# Reshaping a minibinder against a head-to-tail stopper

The starting design was a helical minibinder of 89 residues, modelled with its third helix lying across the strands and loops of its target, the head-to-tail stopper from Micrococcales.

Target sequence: MGSMRHRGGETVTLHPLIDGAEDAHGNPIEEWGPDVERKKCAIEPRVHEVDTELGRSAVIYGFNVYDTFDSPVAEKDEMTVRGVRCKVDGEIARWLNPFTGQPKGSVITLKRVDG

Starting binder: SKFEEIKKEAREVIKKMKDSLLDELRKELKKIDPKDEISRPRYFFYLDYLKDNYSDVEKKYKNVLSKEDKKWIKQEKEEIERVKKELEQ

The two are predicted to dock like this:
């Protein structure tokens, strides 16, 4: 029941991690469940300015995704945003109205997966 | 009475919205340049959060809110919409 709407929002893809996946020899592996689309999300790039020998440049290292309160994303999942594979960076913030308890939205902080 | 209890509760909620919610979100809003397309989604998220909170409280306490508090909520919501429309142009 997230009531906030994101005008002009974008679709992002959730990649759920399958807990406890193993190969045929019992070795732990990363296995991903079916993709889940999240429509009408607002997207905010996370940007660092870095100084290099060639001058200052802006580097996008991740995104903040604004989704509904009941977004199915978990902290061990990954997401693709604007074609960029990302992992969840920290805890997902679930926002409530502090006076009525009504669910309002979630903020999912993502970091690009290196390599 | 139950009516007087709800009326007192409404006054306390309005006070907390003015004193706590606005102060915290104003600090966050000051960190954001709303004309910067990169950070505008966060600015709109905070504005929408405020507006939705005002609407929830207005709905919950519809029958017990003072005329002054109803006017304040209406003015706050209208200002948020005005700001969003300016930035969307």

From helix 3, the binder's Phe45, Tyr46 and Tyr49 gathered around target Trp95, with polar side chains to either side. Helices 1 and 2 met target Phe99 in a loop, while Glu88 on helix 4 paired with target Arg7. All structures and outcomes described here came from computer models, and none was checked in the laboratory.

Each mutant was built on the best design so far, the incumbent, and compared with it. Changes always refer to binder residues.

## Helix 3 and its surroundings

The first change, Ile38Asp, replaced a loop residue that rested against target Pro45 and Val47. It brought a predicted gain and was kept. Asp38 stayed on Pro45 but let go of Val47, and binder Phe45 lost target Met4. These contacts did not explain the gain, though aspartate often suits a position just before a helix.

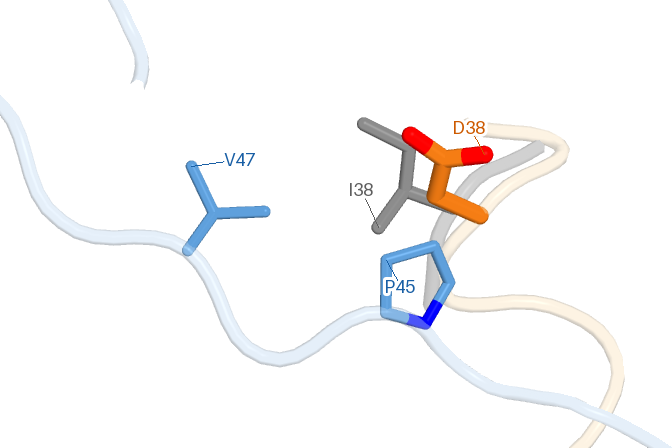
Ile38Asp beside target Pro45 and Val47, with the old side chain gray, the new one orange and target residues blue. Only one of the repeated predictions is pictured each time, with dashes for its possible hydrogen bonds; the text counts only contacts that most of the models share.

Asp52Glu lengthened an acid on helix 3 that touched target Lys104. With a predicted gain, this mutant became the incumbent. Glu52 now formed a salt bridge with the lysine, probably because the extra methylene brought the charges within reach.

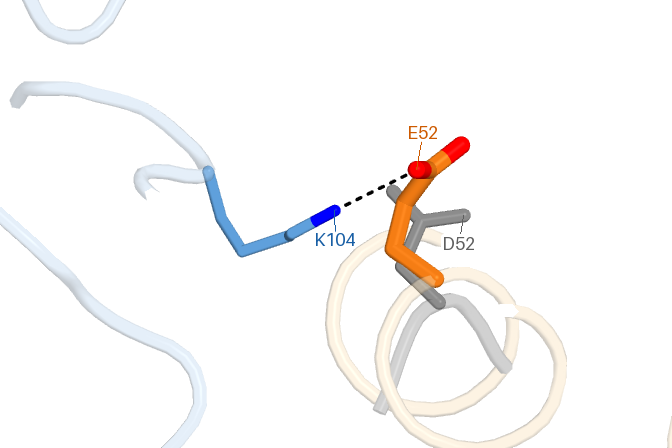
Asp52Glu beside target Lys104.

On helix 2, Leu22Phe enlarged a residue with no lasting target contact. The result was a predicted loss, so leucine stayed. Phe22 found no partner either, although binder Leu25 reached target Trp95 and binder Asn53 gained a backbone hydrogen bond with target Asn97. The contacts left the loss unexplained; the ring may have crowded the binder's own helices.

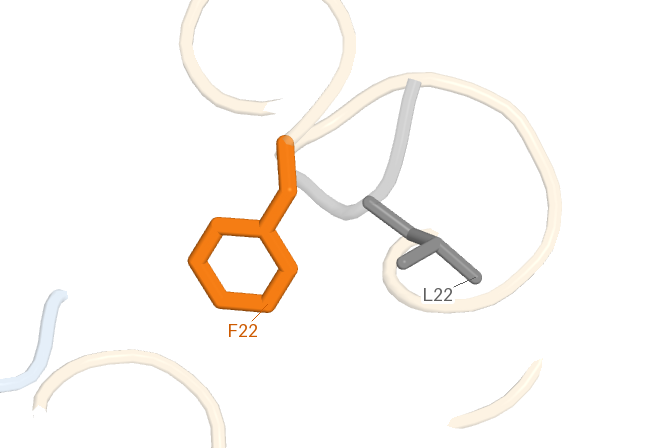
Leu22Phe, with the old binder laid onto the new pose and no target residue near enough to draw.

Arg42Phe replaced a helix 3 arginine that lay against target Tyr66 and formed a salt bridge with target Glu44. A large predicted loss ruled it out. The binder could no longer be placed reliably on the target, suggesting that a rigid, uncharged ring could not stand in for arginine's reach and polar tip.

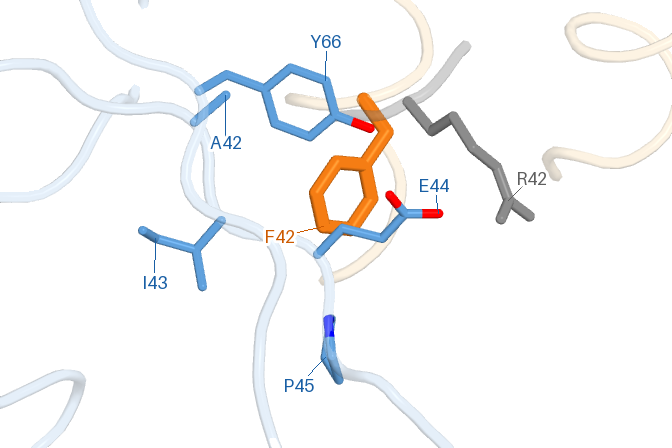
Arg42Phe among target Ile43, Glu44, Pro45 and Tyr66.

A turn earlier on the same helix, Ser39Lys changed a residue that only grazed target Glu44. This was a predicted gain, and it was carried forward. Lys39 lay along Glu44 and formed a salt bridge, apparently supplying the length and charge that serine lacked.

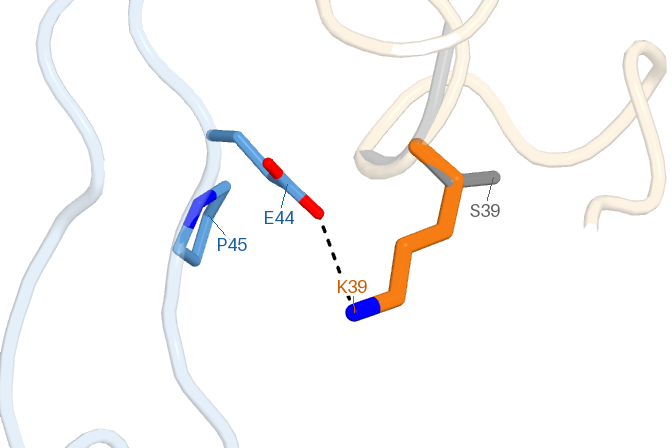
Ser39Lys beside target Glu44 and Pro45.

## Around target Phe99 and Arg7

The next mutant combined Leu25Ile, Arg42Met and Asn53Phe. Leu25 on helix 2 had no regular partner, Arg42 met target Glu44 and Tyr66, and Asn53 on helix 3 hydrogen-bonded to target Asn97. The set was dropped after a large predicted loss, with no trustworthy model of the complex. Removing polar groups at 42 and 53 was a plausible cause, but no single change could be blamed.

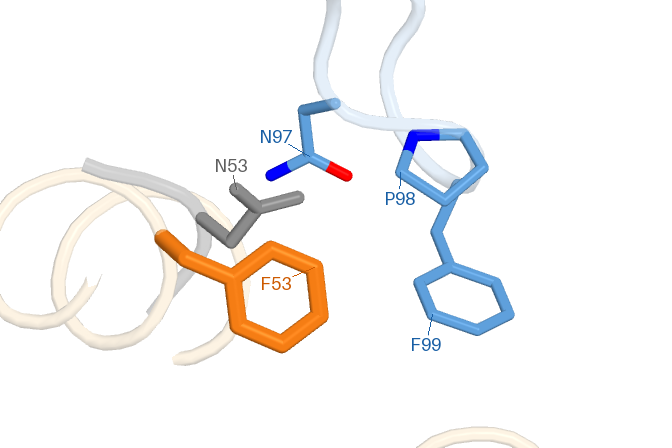
Asn53Phe beside target Asn97, Pro98 and Phe99.

Val13Thr altered a helix 1 residue touching target Phe99, and came with Arg82Lys and Lys84Ile at helix 4 positions that lacked stable contacts. The prediction was essentially unchanged, and the incumbent stood. Thr13 kept Phe99, Ile84 reached target Arg7, and binder Asn53 added a backbone hydrogen bond with target Asn97. Possibly offsetting this, binder Lys39 and Val57 lost their packing against target Glu44 and Phe99, respectively.

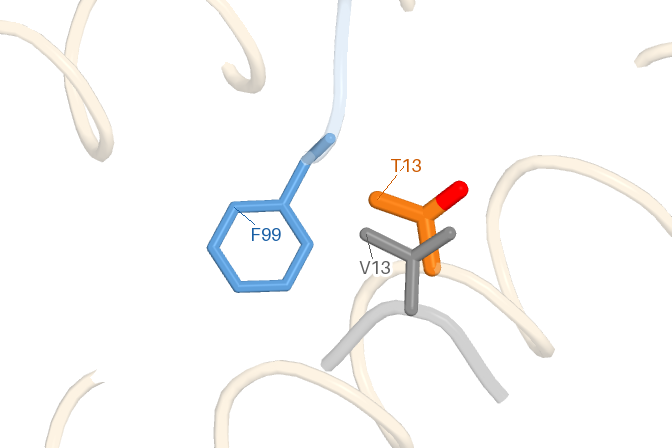
Val13Thr beside target Phe99.

Val13Thr and Lys84Ile then appeared with Leu25Ile; of the old residues, only Val13 had a consistent partner, target Phe99. This combination gave a predicted gain, and all three changes were kept. Thr13 and Ile84 made the same contacts as in the previous mutant, and Ile25 made no lasting one. On helix 3, however, Phe44 now met target Arg7, Asp48 formed a salt bridge with it, and Phe45 reached target His6. Closer engagement of that loop probably helped, whether it came from adding Ile25 or from retaining Arg82.

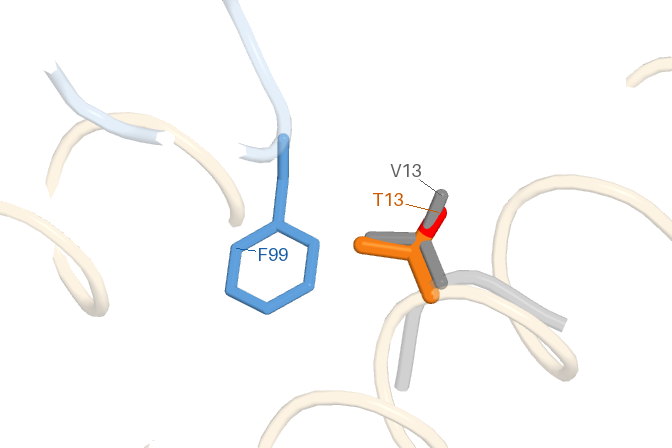
Val13Thr and the ring of target Phe99.

Lys7Glu, Lys60Leu and Ile84Lys came together. Lys7 on helix 1 had no target partner, Lys60 on helix 3 brushed target Phe99 and Thr100, and Ile84 leaned on target Arg7. A predicted loss left the incumbent in place. Glu7 and Lys84 held no contacts, and Leu60 only skimmed Thr100. Although binder Pro41 gained target Tyr66, the recent links from helix 3 to target His6 and Arg7 vanished. Restoring a positive charge near Arg7 may have been responsible, but that change was not isolated.

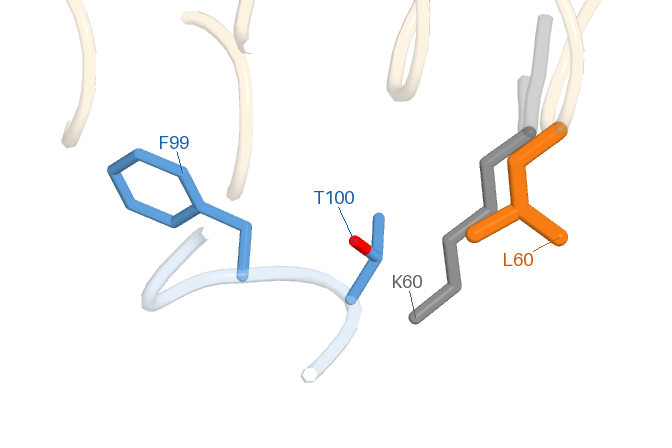
Lys60Leu beside target Phe99 and Thr100.

## The central face and the binder's periphery

Ile6Lys put a charge on helix 1, at a position without sustained target contact. It produced neither a predicted gain nor a loss and was not adopted. Lys6 also stayed clear of the target, which likely explained the indifference.

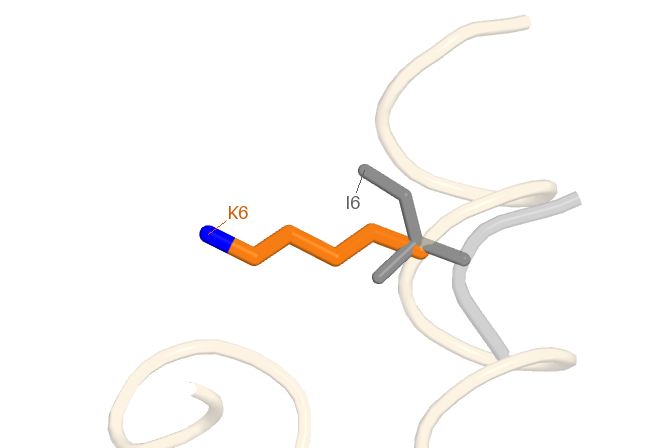
Ile6Lys, with no target residue close enough to draw.

Arg42His, Asp48Glu and Tyr49Trp all fell on helix 3. Arg42 had engaged target Glu44 and Tyr66, and Asp48 had paired with target Arg7. Tyr49 had nestled among target Met4, Trp95, Leu96 and Lys104, hydrogen-bonding to the Leu96 backbone. The predicted loss was large, and the mutant, whose placement became uncertain, was discarded. Histidine is shorter than arginine and usually neutral, and tryptophan lacks tyrosine's hydroxyl, so either could have hurt, as could the longer acid.

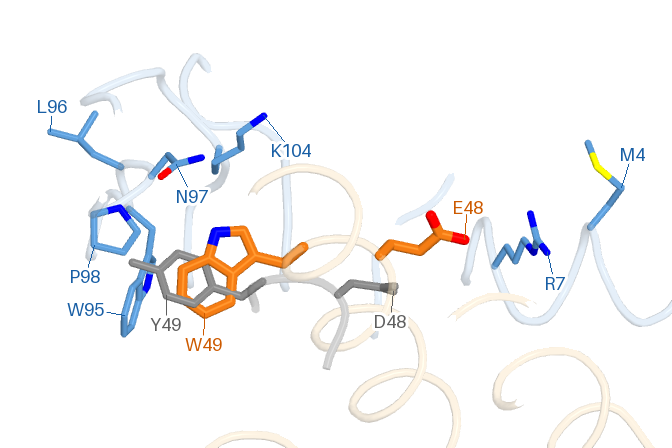
Tyr49Trp and Asp48Glu near target Met4, Arg7, Trp95, Leu96 and Lys104.

Lys71Glu reversed a helix 4 charge that had no regular target partner. The prediction stayed about level, and lysine remained. Glu71 was equally unengaged, so charge here seemed to matter little.

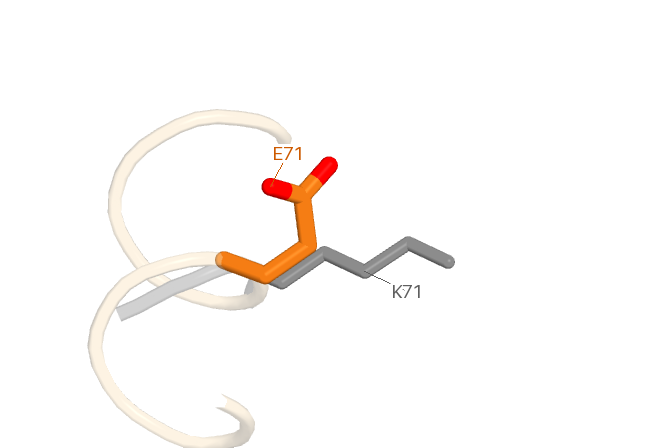
Lys71Glu, with no target residue within drawing range.

Glu52Leu was tried with Lys60Leu and Ile84Lys. Glu52 had touched target Met4 and bridged to target Lys104, Lys60 had grazed target Phe99 and Thr100, and Ile84 had met target Arg7. Together they caused a large predicted loss, and none was kept. Leu52 still touched Lys104 but gave up the salt bridge and Met4, while Leu60 only brushed Thr100. Lys84 left Arg7, and helix 3 again lost target His6 and Arg7. The same changes at 60 and 84 had cost less alongside Lys7Glu, so losing the acid at 52 probably deepened the damage.

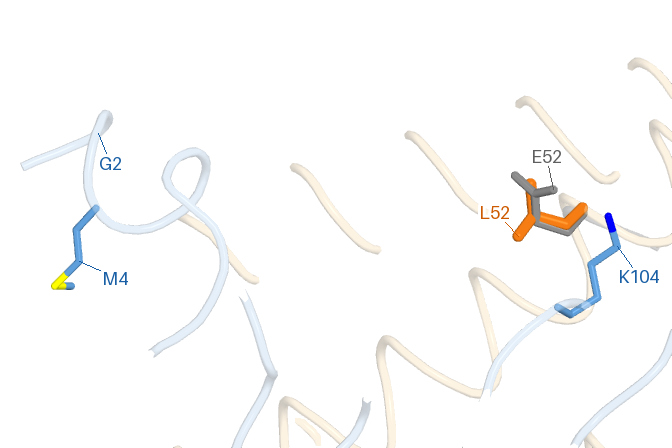
Glu52Leu beside target Gly2, Met4 and Lys104.

## Around target Trp95 and Phe99

Another mutant joined Ile6Lys, away from the interface, with Leu21Gly and Tyr46Leu. Leu21 on helix 2 had touched target Phe99, and Tyr46 on helix 3 had lain against target Trp95. A predicted gain made this the incumbent. Lys6 remained unengaged, Gly21 scarcely reached Phe99, and Leu46 kept Trp95, while binder Leu22 and Ile25 picked up Phe99 and Trp95, respectively.

Binder Pro41 gained target Glu44, but Lys39 lost its packing there and Arg42 lost both packing and salt bridge, so arginine's value evidently went beyond that pairing. Since Ile6Lys alone had been neutral, the smaller residues at 21 and 46 may have let helix 2 settle closer, though their shares could not be separated.

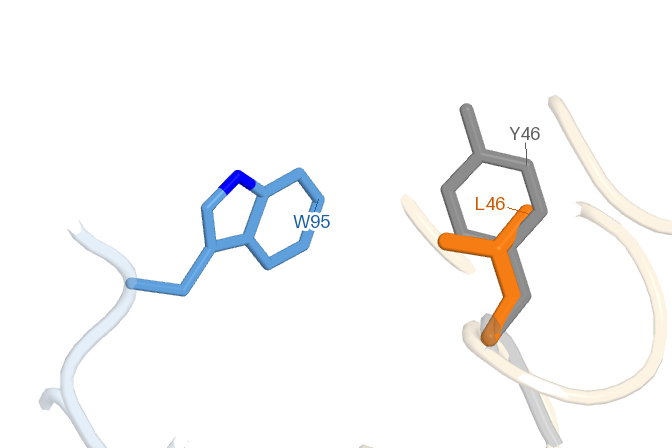
Tyr46Leu beside target Trp95.

Lys7Ile removed a helix 1 charge that made no persistent target contact. No appreciable predicted difference followed, and the incumbent was retained. Ile7 likewise found no partner, consistent with a position outside the interface.

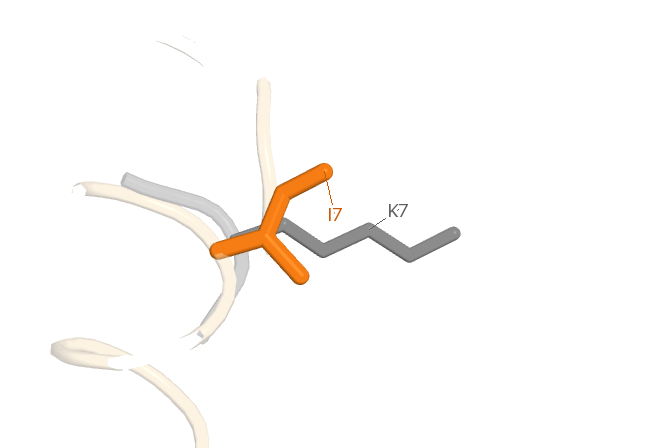
Lys7Ile, with no target residue near enough to show.

Thr13Tyr placed a ring on helix 1 where threonine had touched target Phe99. It was rejected with a large predicted loss. Tyr13 still met Phe99, and binder Glu81 gained a salt bridge with target Arg7. However, binder Asp48, Asn53 and Asp56 lost their packing against target Met4, Phe99 and Thr100, respectively. Valine and threonine had both fitted here, so tyrosine's bulk probably disturbed the seating of helix 3.

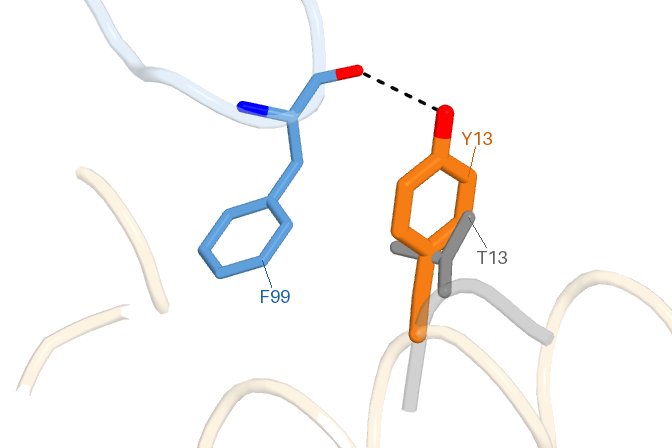
Thr13Tyr beside target Phe99.

## The whole interface

The best design overall carried Ile6Lys, Val13Thr, Leu21Gly, Leu25Ile, Ile38Asp, Ser39Lys, Tyr46Leu, Asp52Glu and Lys84Ile. It showed a large predicted gain over the start, with a confidently modelled interface.

Final binder: SKFEEKKKEARETIKKMKDSGLDEIRKELKKIDPKDEDKRPRYFFLLDYLKENYSDVEKKYKNVLSKEDKKWIKQEKEEIERVIKELEQ

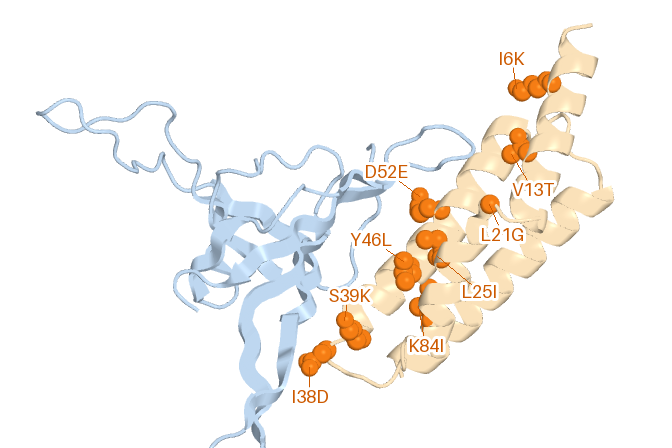
The final complex, with the target pale blue, the binder pale orange and side chains that differ from the start as orange spheres.

The predictions favored a hydrophobic center, with binder Phe45 and Tyr49 spanning target Met4 and Trp95, and Tyr49 also bonding to the backbone of target Leu96. Aliphatic Ile25 and Leu46 on the binder completed the cover of Trp95. Target Phe99 was suited by a compact residue at binder position 13, supported by Lys16, Met17, Leu22 and Val57.

Around that center, they favored complementary charges with enough reach: binder Lys39 for target Glu44, binder Glu52 and Asp56 for target Lys104, and binder Asp48 and Glu88 for target Arg7. The binder's Phe44 and Ile84 gave that arginine nonpolar support. Binder Asn53 and Asp56 hydrogen-bonded to target Asn97, while binder Arg42 ended up bonding to target Tyr66 and resting against Trp95.

The models argued most clearly against replacing binder Arg42 or placing large rings at 13 and 22. From combined changes, and so less certainly, they also disfavored leucine at 52, lysine at 84, phenylalanine at 53 and tryptophan at 49.